Scientist: The surface this nanobody covers is a patch of loops and helix ends on a STAS domain-containing protein from Streptomycetaceae.

The target sequence is: MPAPGLKTDTVRVGDALVCVLSGDLHTGTKAIGERALSEALEQGPELLAVDLDAVELFTADGLNLLLALRDTARAREVPLVLVSPSAAVRRVLEVTGAAEAFTVSSTVAQATARLGK

The starting nanobody is: EVQLLESGGGEVQPGGSLRLSCAASGFTVSSSSMSWYRQAPGKQREWVSVINSDGRTNYAESVKGRFTISRDNAKNTLYLQMSSLRAEDTAVYYCVRIVLDDGPPDYRSRRYWGQGTLVTVKP

Co-folded model of the target and the binder:
């Protein structure tokens, strides 16, 4: 019964990068998430999507990671979209009032359709 | 018509320096977000640096402290000053104009690319 970690997988969809996070995002796994998201941003995509559908545990440190990512993405001129945040993620966003800080899409296809308005 | 024309690439020894230039026409560099990207042979294209329209800069970790992005508004030209060059810096370097819809939280981006200039770092 080792504690579940965080798994990350980054895939390219057209001109966008999609970083899929699965498992637990908290103080102990934050560095794994930070590395994956930072590496995705270093590629300079036209859009970075973070798929949070499979995030089972999400804490204030997880939120702080997403907020720091938003600030860095803005500084680098990369739009950021959260895709299908799980109930755990949505709960933290609602309780903290941080939901308004992010653009949210229900699917990767919807997120990537936002290119070129 | 928007044009981006890079120059200044060439061969350089490790530890050397090089300045890349990007002459822009059809838009004003100082009112745009401008960026450098690079692509090494057989690798995916990667972001190097950006200068926002308000003059703020940001760098990839791999080049921070060694590269400096700047612009000359009178010449409508973007620069990348590269120093302490390493073999892994060998790539085609692209000047890029970034156009954003400035409507948070849902904004979009488009990147317009120059033709590229080759930088080769050789022993």
């Amino acid at each position: 019964m080792p504690a579940p970690g965080l798994k990350t997988d980054t895939v390219r969809v057209g001109d966008a990068l999609v970083c899929v996070l699965s498992g637990d995002l908290h103080t102990g796994t934050k560095a794994i998430g930070e590395r994956a998201l930072s590496e995705a941003l270093e590629q300079g995509p036209e859009l970075l999507a973070v798929d949070l559908d499979a995030v089972e545990l999400f804490t204030a440190d997880g939120l702080n990671l997403l907020l720091a990512l938003r600030d860095t993405a803005r500084a680098r001129e990369v739009p950021l979209v959260l895709v299908s945040p799980s109930a755990a993620v949505r709960r933290v966003l609602e309780v903290t009032g941080a939901a308004e800080a992010f653009t949210v899409s229900s699917t990767v296809a919807q997120a990537t359709a936002r290119l070129g308005k | 018509e928007v044009q981006l024309l890079e120059s200044g690439g060439g061969e350089v020894q490790p530890g050397g320096s090089l300045r890349l230039s990007c002459a822009a026409s059809g838009f004003t560099v100082s009112s745009s977000s401008m960026s450098w990207y690079r692509q090494a042979p057989g690798k995916q294209r990667e972001w190097v640096s950006v200068i926002n329209s308000d003059g703020r800069t940001n760098y990839a970790e791999s080049v921070k402290g060694r590269f400096t992005i700047s612009r000359d508004n009178a010449k409508n030209t973007l620069y990348l000053q590269m120093s302490s060059l390493r073999a892994e810096d060998t790539a085609v370097y692209y000047c890029v104009r970034i156009v954003l819809d400035d409507g948070p939280p849902d904004y979009r981006s488009r990147r317009y690319w120059g033709q590229g200039t080759l930088v080769t770092v050789k022993p």

Numbering runs sequentially along each chain, with no antibody scheme. How should I read the edits?

Colleague: All structures and outcomes here are computed, and none has been checked by experiment. Each candidate edits the best nanobody so far, called the reference, and is compared with it. At the start, the binder's framework lies against target E42, G44 and R76, its CDR1 and CDR2 loops meet E77 and R76, and CDR3 reaches across target E46, E77, P79 and the C-terminal end.

Scientist: In CDR3, R111 lies against target E46, hydrogen bonds to it through its own backbone, and also bonds to the backbone of target E77. What does R111K do?

Colleague: Predicted affinity falls sharply, and no reliable binding pose emerges. Lysine keeps the charge, so the site probably needs arginine's reach and its several hydrogen bond donors.

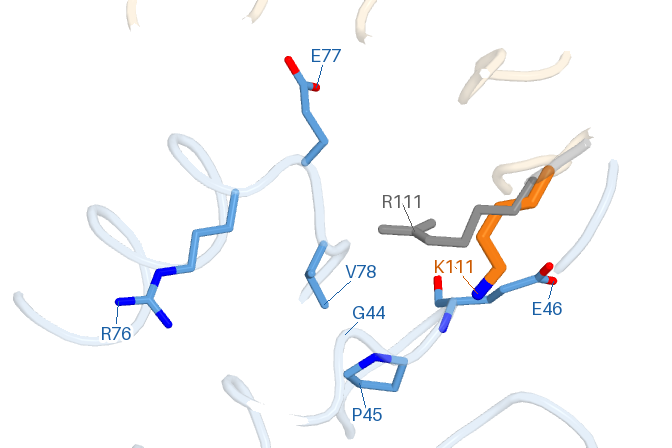
R111K laid onto the reference pose, with the old side chain gray, the new one orange, and target residues including E46 and E77 blue. Each close-up shows one of several predicted models, with close polar atoms joined by dashes; the discussion ignores those that don't recur across predictions.

Scientist: N58 in CDR2 touches target R76 and hydrogen bonds to it. What about N58Y?

Colleague: There is a large fall in predicted affinity, with the binder's placement left uncertain. A bulky ring may be unable to reproduce the short amide's bond.

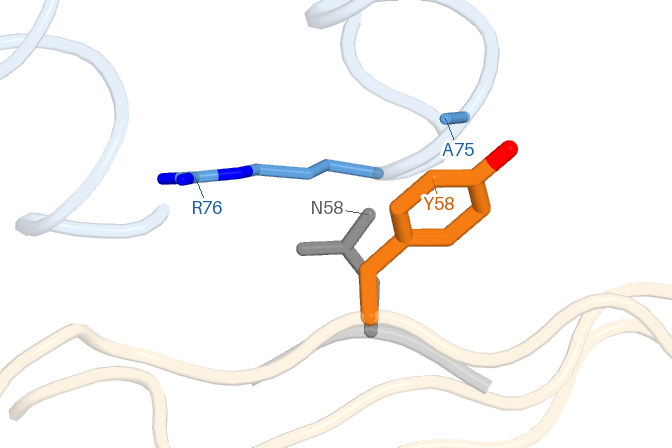
N58Y beside target A75 and R76.

Scientist: In CDR3, L100 rests on target E77 and Y107 on target P79. What happens with L100I and Y107P together?

Colleague: Predicted affinity rises, and both edits enter the reference. I100 touches target E77 and P79, P107 touches target P79 and T103, and binder R111 gains a bond to the target's G44 backbone. A branched side chain and a rigid proline may seat the loop better, though this candidate cannot separate their effects.

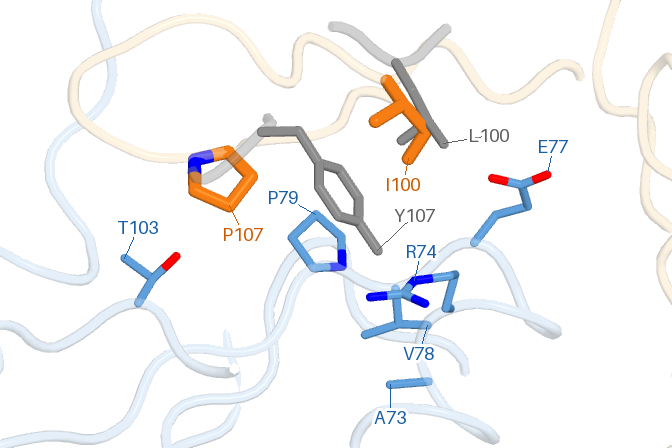
L100I and Y107P with target E77, P79 and T103.

Scientist: Binder R110 bonds to the backbone of target K117 but sits near target R114, another positive charge. How does R110H fare?

Colleague: It brings a steep fall in predicted affinity and no dependable pose. Any relief from repulsion is perhaps outweighed by losing arginine's reach to the target's tail.

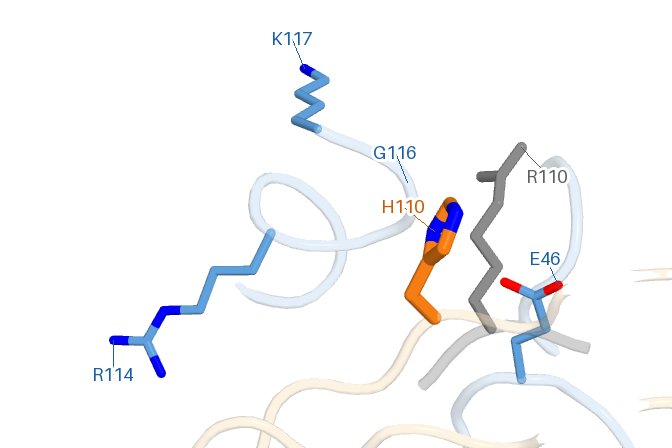
R110H near target R114, G116 and K117.

Scientist: Binder S109 bonds to the target's E46 backbone and touches P79. Suppose S109R is paired with R110P, replacing that same partner of target K117?

Colleague: Predicted affinity falls a long way, and the complex cannot be modelled with confidence. Arginine could crowd serine's small site, or proline could distort the loop; either edit might be responsible.

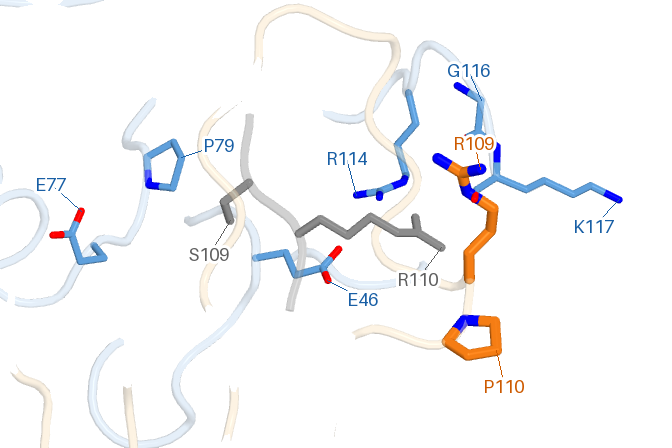
S109R and R110P laid onto the reference pose, with target E46, P79 and K117.

Scientist: Y59 in CDR2 only grazes target R76. What follows from Y59W?

Colleague: Predicted affinity is essentially unchanged, so the reference keeps tyrosine. Tryptophan makes equally little contact, suggesting a position at the margin of the interface.

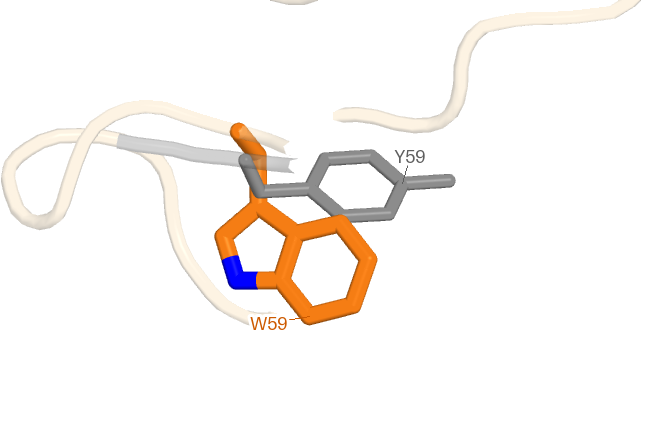
Y59W, with no target residue close enough to draw.

Scientist: Binder R111 now bonds to the backbones of target G44, P45 and E77, besides its contacts with E46. What does R111S give?

Colleague: A severe fall in predicted affinity, without a trustworthy pose. Serine is presumably too short to bridge those loops. Taken with lysine, this points to a need for arginine's guanidinium group.

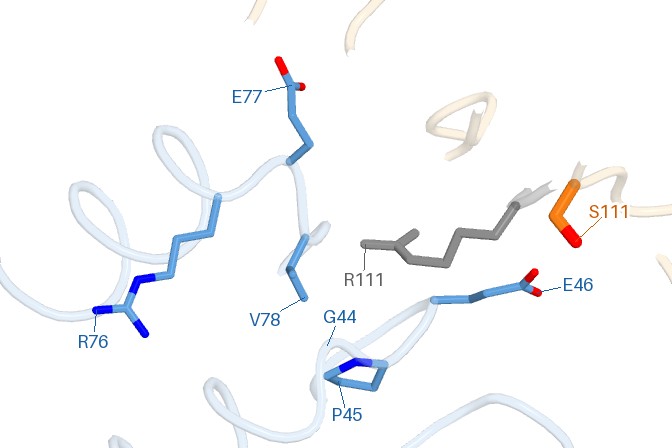
R111S laid onto the reference pose, with target G44, P45, E46 and E77.

Scientist: R108 in CDR3 bonds to the backbone of target A113 and leans on L115. What about R108I?

Colleague: Predicted affinity holds about level, and the reference stays. I108 touches target R114 and L115, while binder D101 gains a salt bridge to R114 and the backbones of binder G103 and P104 bond to it. Losses may offset this: binder P107 leaves target P79, and binder R111 loses its backbone bond to target E46.

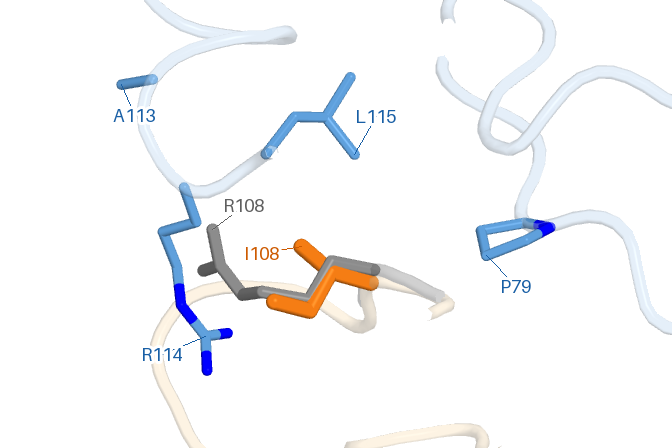
R108I beside target A113, R114 and L115.

Scientist: And R108T, starting from those same contacts with target A113 and L115?

Colleague: Here predicted affinity rises, making this candidate the reference. T108 touches target R114 and L115. That arginine also gains a salt bridge with binder D101 and bonds to the backbones of binder G103 and D106. Removing a long, positive side chain may let the loop close around target R114, and threonine allows this without the losses seen with isoleucine.

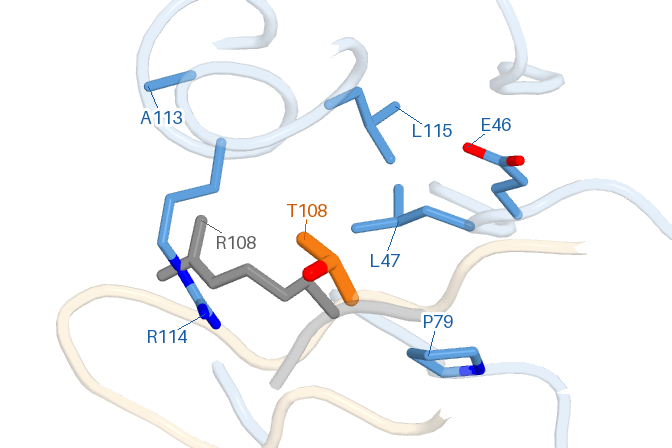
R108T with target P79, A113, R114 and L115.

Scientist: Besides that backbone bond, binder D106 touches target T103 and hydrogen bonds to target S105. How does D106Y turn out?

Colleague: It gives a rise in predicted affinity and is carried forward. Y106 gives up the S105 bond, keeps the backbone bond, and spreads over target T103, S105, Q110 and A111. Its broad ring, spanning strand and helix, probably contributes more than the lost polar contact.

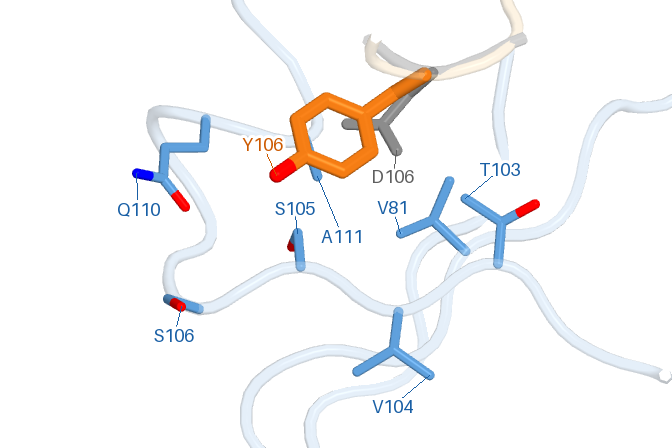
D106Y with target T103, S105, Q110 and A111.

Scientist: In CDR3, I98 contacts target E77, and T108 now rests on target R114. What do I98Y and T108D do together?

Colleague: Predicted affinity falls heavily, leaving no credible pose. Tyrosine may be too large beside E77, or aspartate may disturb the loop around R114, but the two effects are entangled.

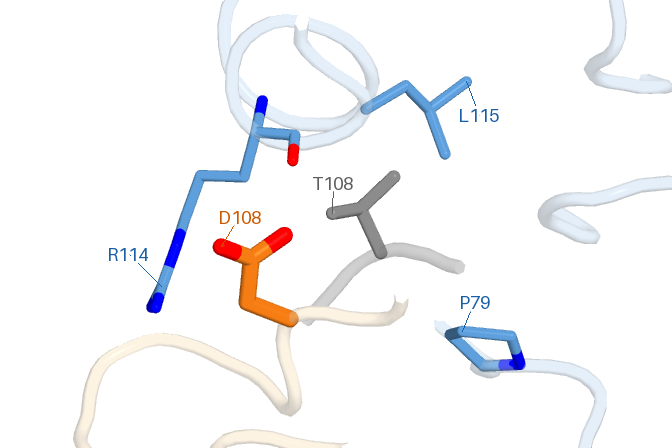
T108D near target P79, R114 and L115.

Scientist: What about T108E alone, at that contact with target R114?

Colleague: Predicted affinity falls. E108 does form a salt bridge with R114, and contacts appear elsewhere, including binder N52 with target A75 and E77. However, binder D101 and G103 lose their bonds to R114, and framework W47 loses its backbone bond to target E42. The new charge seems to compete with an existing network.

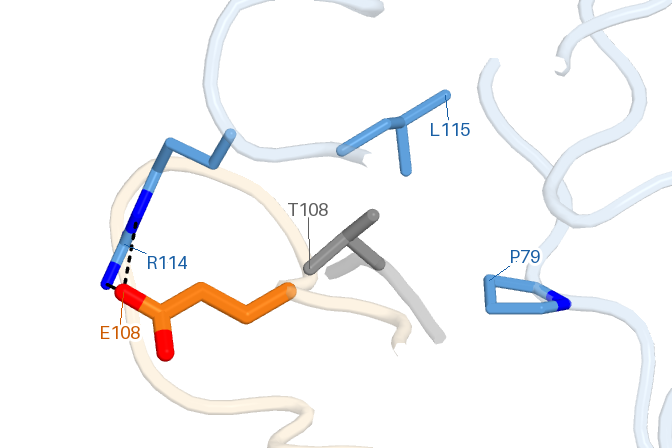
T108E beside target R114 and L115.

Scientist: Binder P105 just brushes target T103 and R114, while I98 sits against target E77. What comes of I98L with P105A?

Colleague: The fall in predicted affinity is large, and the pose is unresolved. Leucine branches differently from isoleucine, and alanine loosens the backbone, so either fit or loop shape could suffer.

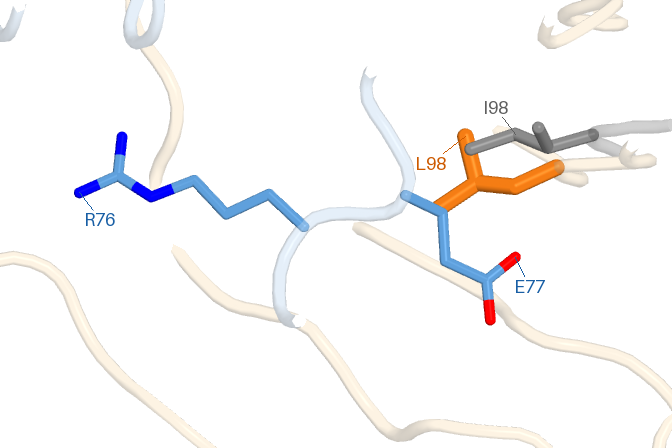
I98L beside target R76 and E77.

Scientist: Take I98A, at the same E77 contact, with Y106R, where the binder's ring covers target T103, S105, Q110 and A111. What then?

Colleague: Predicted affinity falls far below the reference, with no reliable placement. Alanine may leave a gap, and arginine may repel target R114. Every candidate altering binder I98 has carried a second edit, so its own importance remains uncertain.

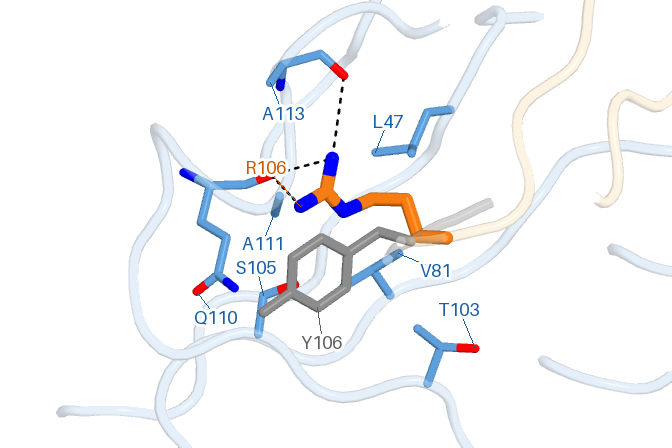
Y106R with target T103, S105, Q110 and A111.

Scientist: S33 in CDR1 touches target E77 and hydrogen bonds to it. How does S33F compare?

Colleague: Predicted affinity falls steeply. Phenylalanine still touches E77 but has no hydroxyl for the bond. Binder V50 and N58 lose contacts with target R76, and binder W47 comes off target G44, although binder Q44 gains a bond to target Q43. The ring probably shifts the neighboring interface.

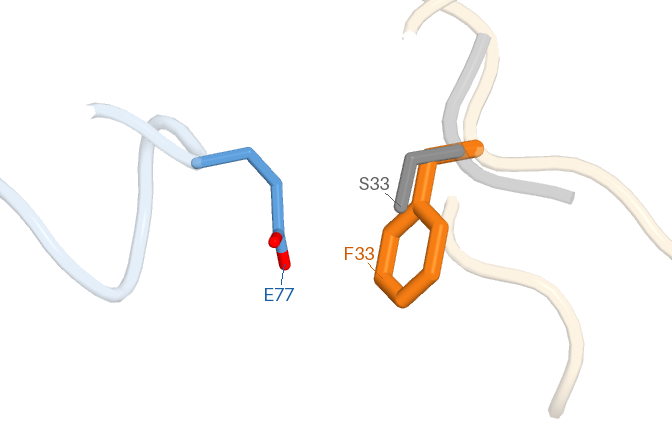
S33F beside target E77.

Scientist: Binder P107 now nestles against target P79, V81 and T103. What is the effect of P107T?

Colleague: A fall in predicted affinity. Threonine keeps only the P79 contact, suggesting that proline's compact ring fits this largely nonpolar patch better.

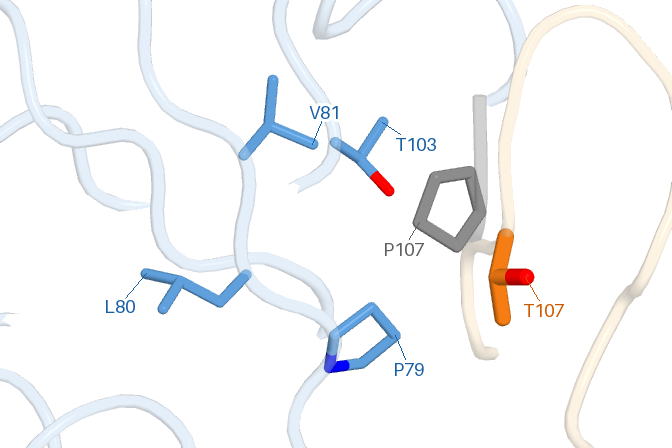
P107T with target P79, V81 and T103.

Scientist: And P107Q, putting a longer side chain on that patch?

Colleague: Predicted affinity falls here too. Glutamine also reaches only target P79, so length apparently cannot substitute for proline's shape.

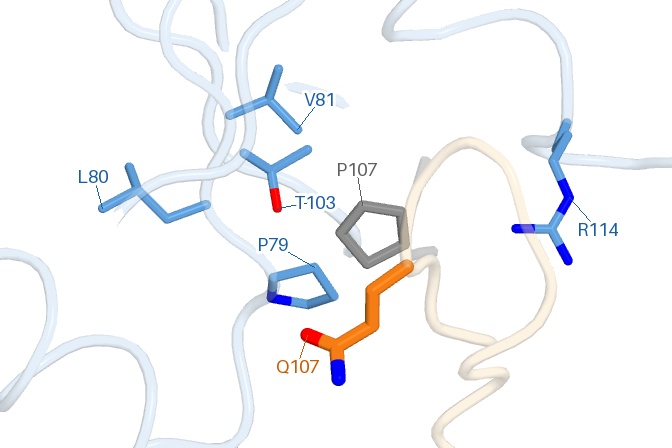
P107Q near target P79, V81 and T103.

Scientist: P107Y swaps the proline on that patch for the original tyrosine. What happens?

Colleague: The reversal makes predicted affinity fall. Tyrosine touches only target P79, and binder I100 loses its own contact there. This isolates a benefit of proline in the current reference, plausibly from both fit and rigidity.

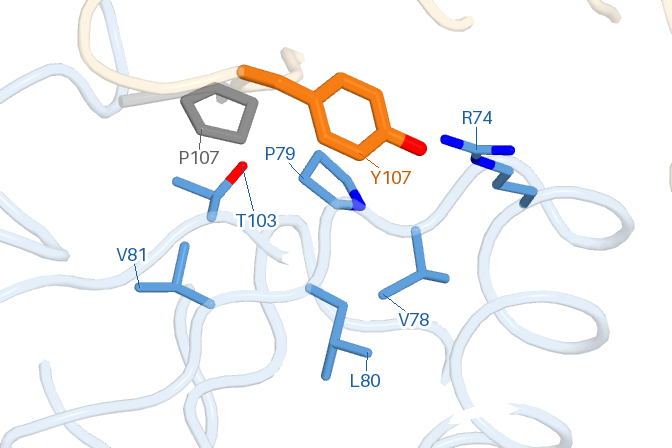
P107Y with target V78, P79, V81 and T103.

Scientist: Binder P104 skims target R114, while S109 bonds to the target's E46 backbone and touches P79. What about P104S with S109T?

Colleague: Together they produce a sharp fall in predicted affinity. S104 remains marginal, and T109 keeps P79 but loses the E46 bond. Binder I100 also leaves target E77 and P79, and binder Y106 loses its backbone bond to target R114. An added methyl group or a lost proline could each displace the loop.

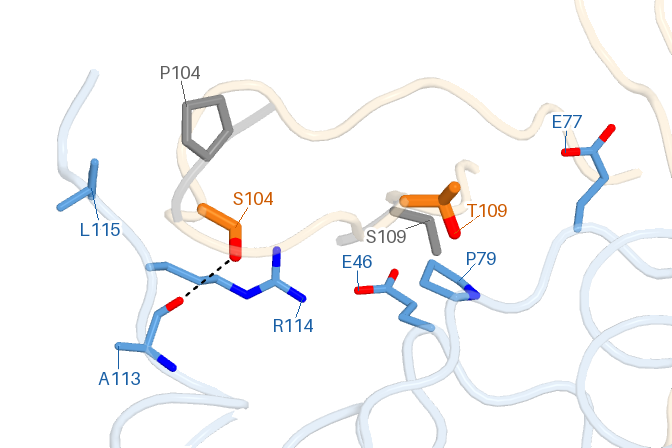
P104S and S109T with target E46, P79 and R114.

Scientist: Which design comes out best overall?

Colleague: The one carrying L100I, D106Y, Y107P and R108T. Its predicted affinity is far above the start, and its interface is modelled with confidence.

Its sequence is: EVQLLESGGGEVQPGGSLRLSCAASGFTVSSSSMSWYRQAPGKQREWVSVINSDGRTNYAESVKGRFTISRDNAKNTLYLQMSSLRAEDTAVYYCVRIVIDDGPPYPTSRRYWGQGTLVTVKP

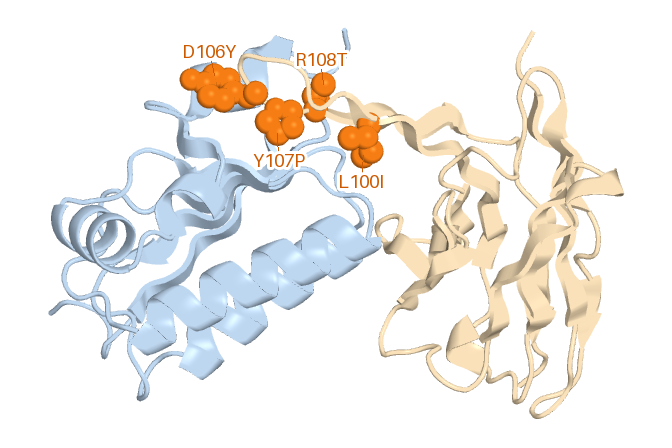
The final complex, with the target pale blue, the binder pale orange, and side chains that differ from the start as orange spheres.

Scientist: So what does this target want from a binder?

Colleague: The predictions favor precise hydrogen bonding around target E46, R76 and E77. On the binder, that means arginine at 111 to bridge the target's loop backbones, and small polar side chains at 33, 58 and probably 109. R110 holds the target's tail, while framework Y37, W47 and E61 engage target E42 and G44.

They also favor a close-fitting CDR3: tyrosine at 106 across strand and helix, proline at 107 on target P79, V81 and T103, and small, neutral threonine at 108, which leaves target R114 to binder D101 and the loop backbone. Isoleucines at 98 and 100 cover target E77, though neither position is edited alone.

The predictions argue against bulky rings at binder 33 and 58, shortening the arginines at 110 and 111, replacing P107, and adding an acid at 108, where a new salt bridge can cost the bonds already in place.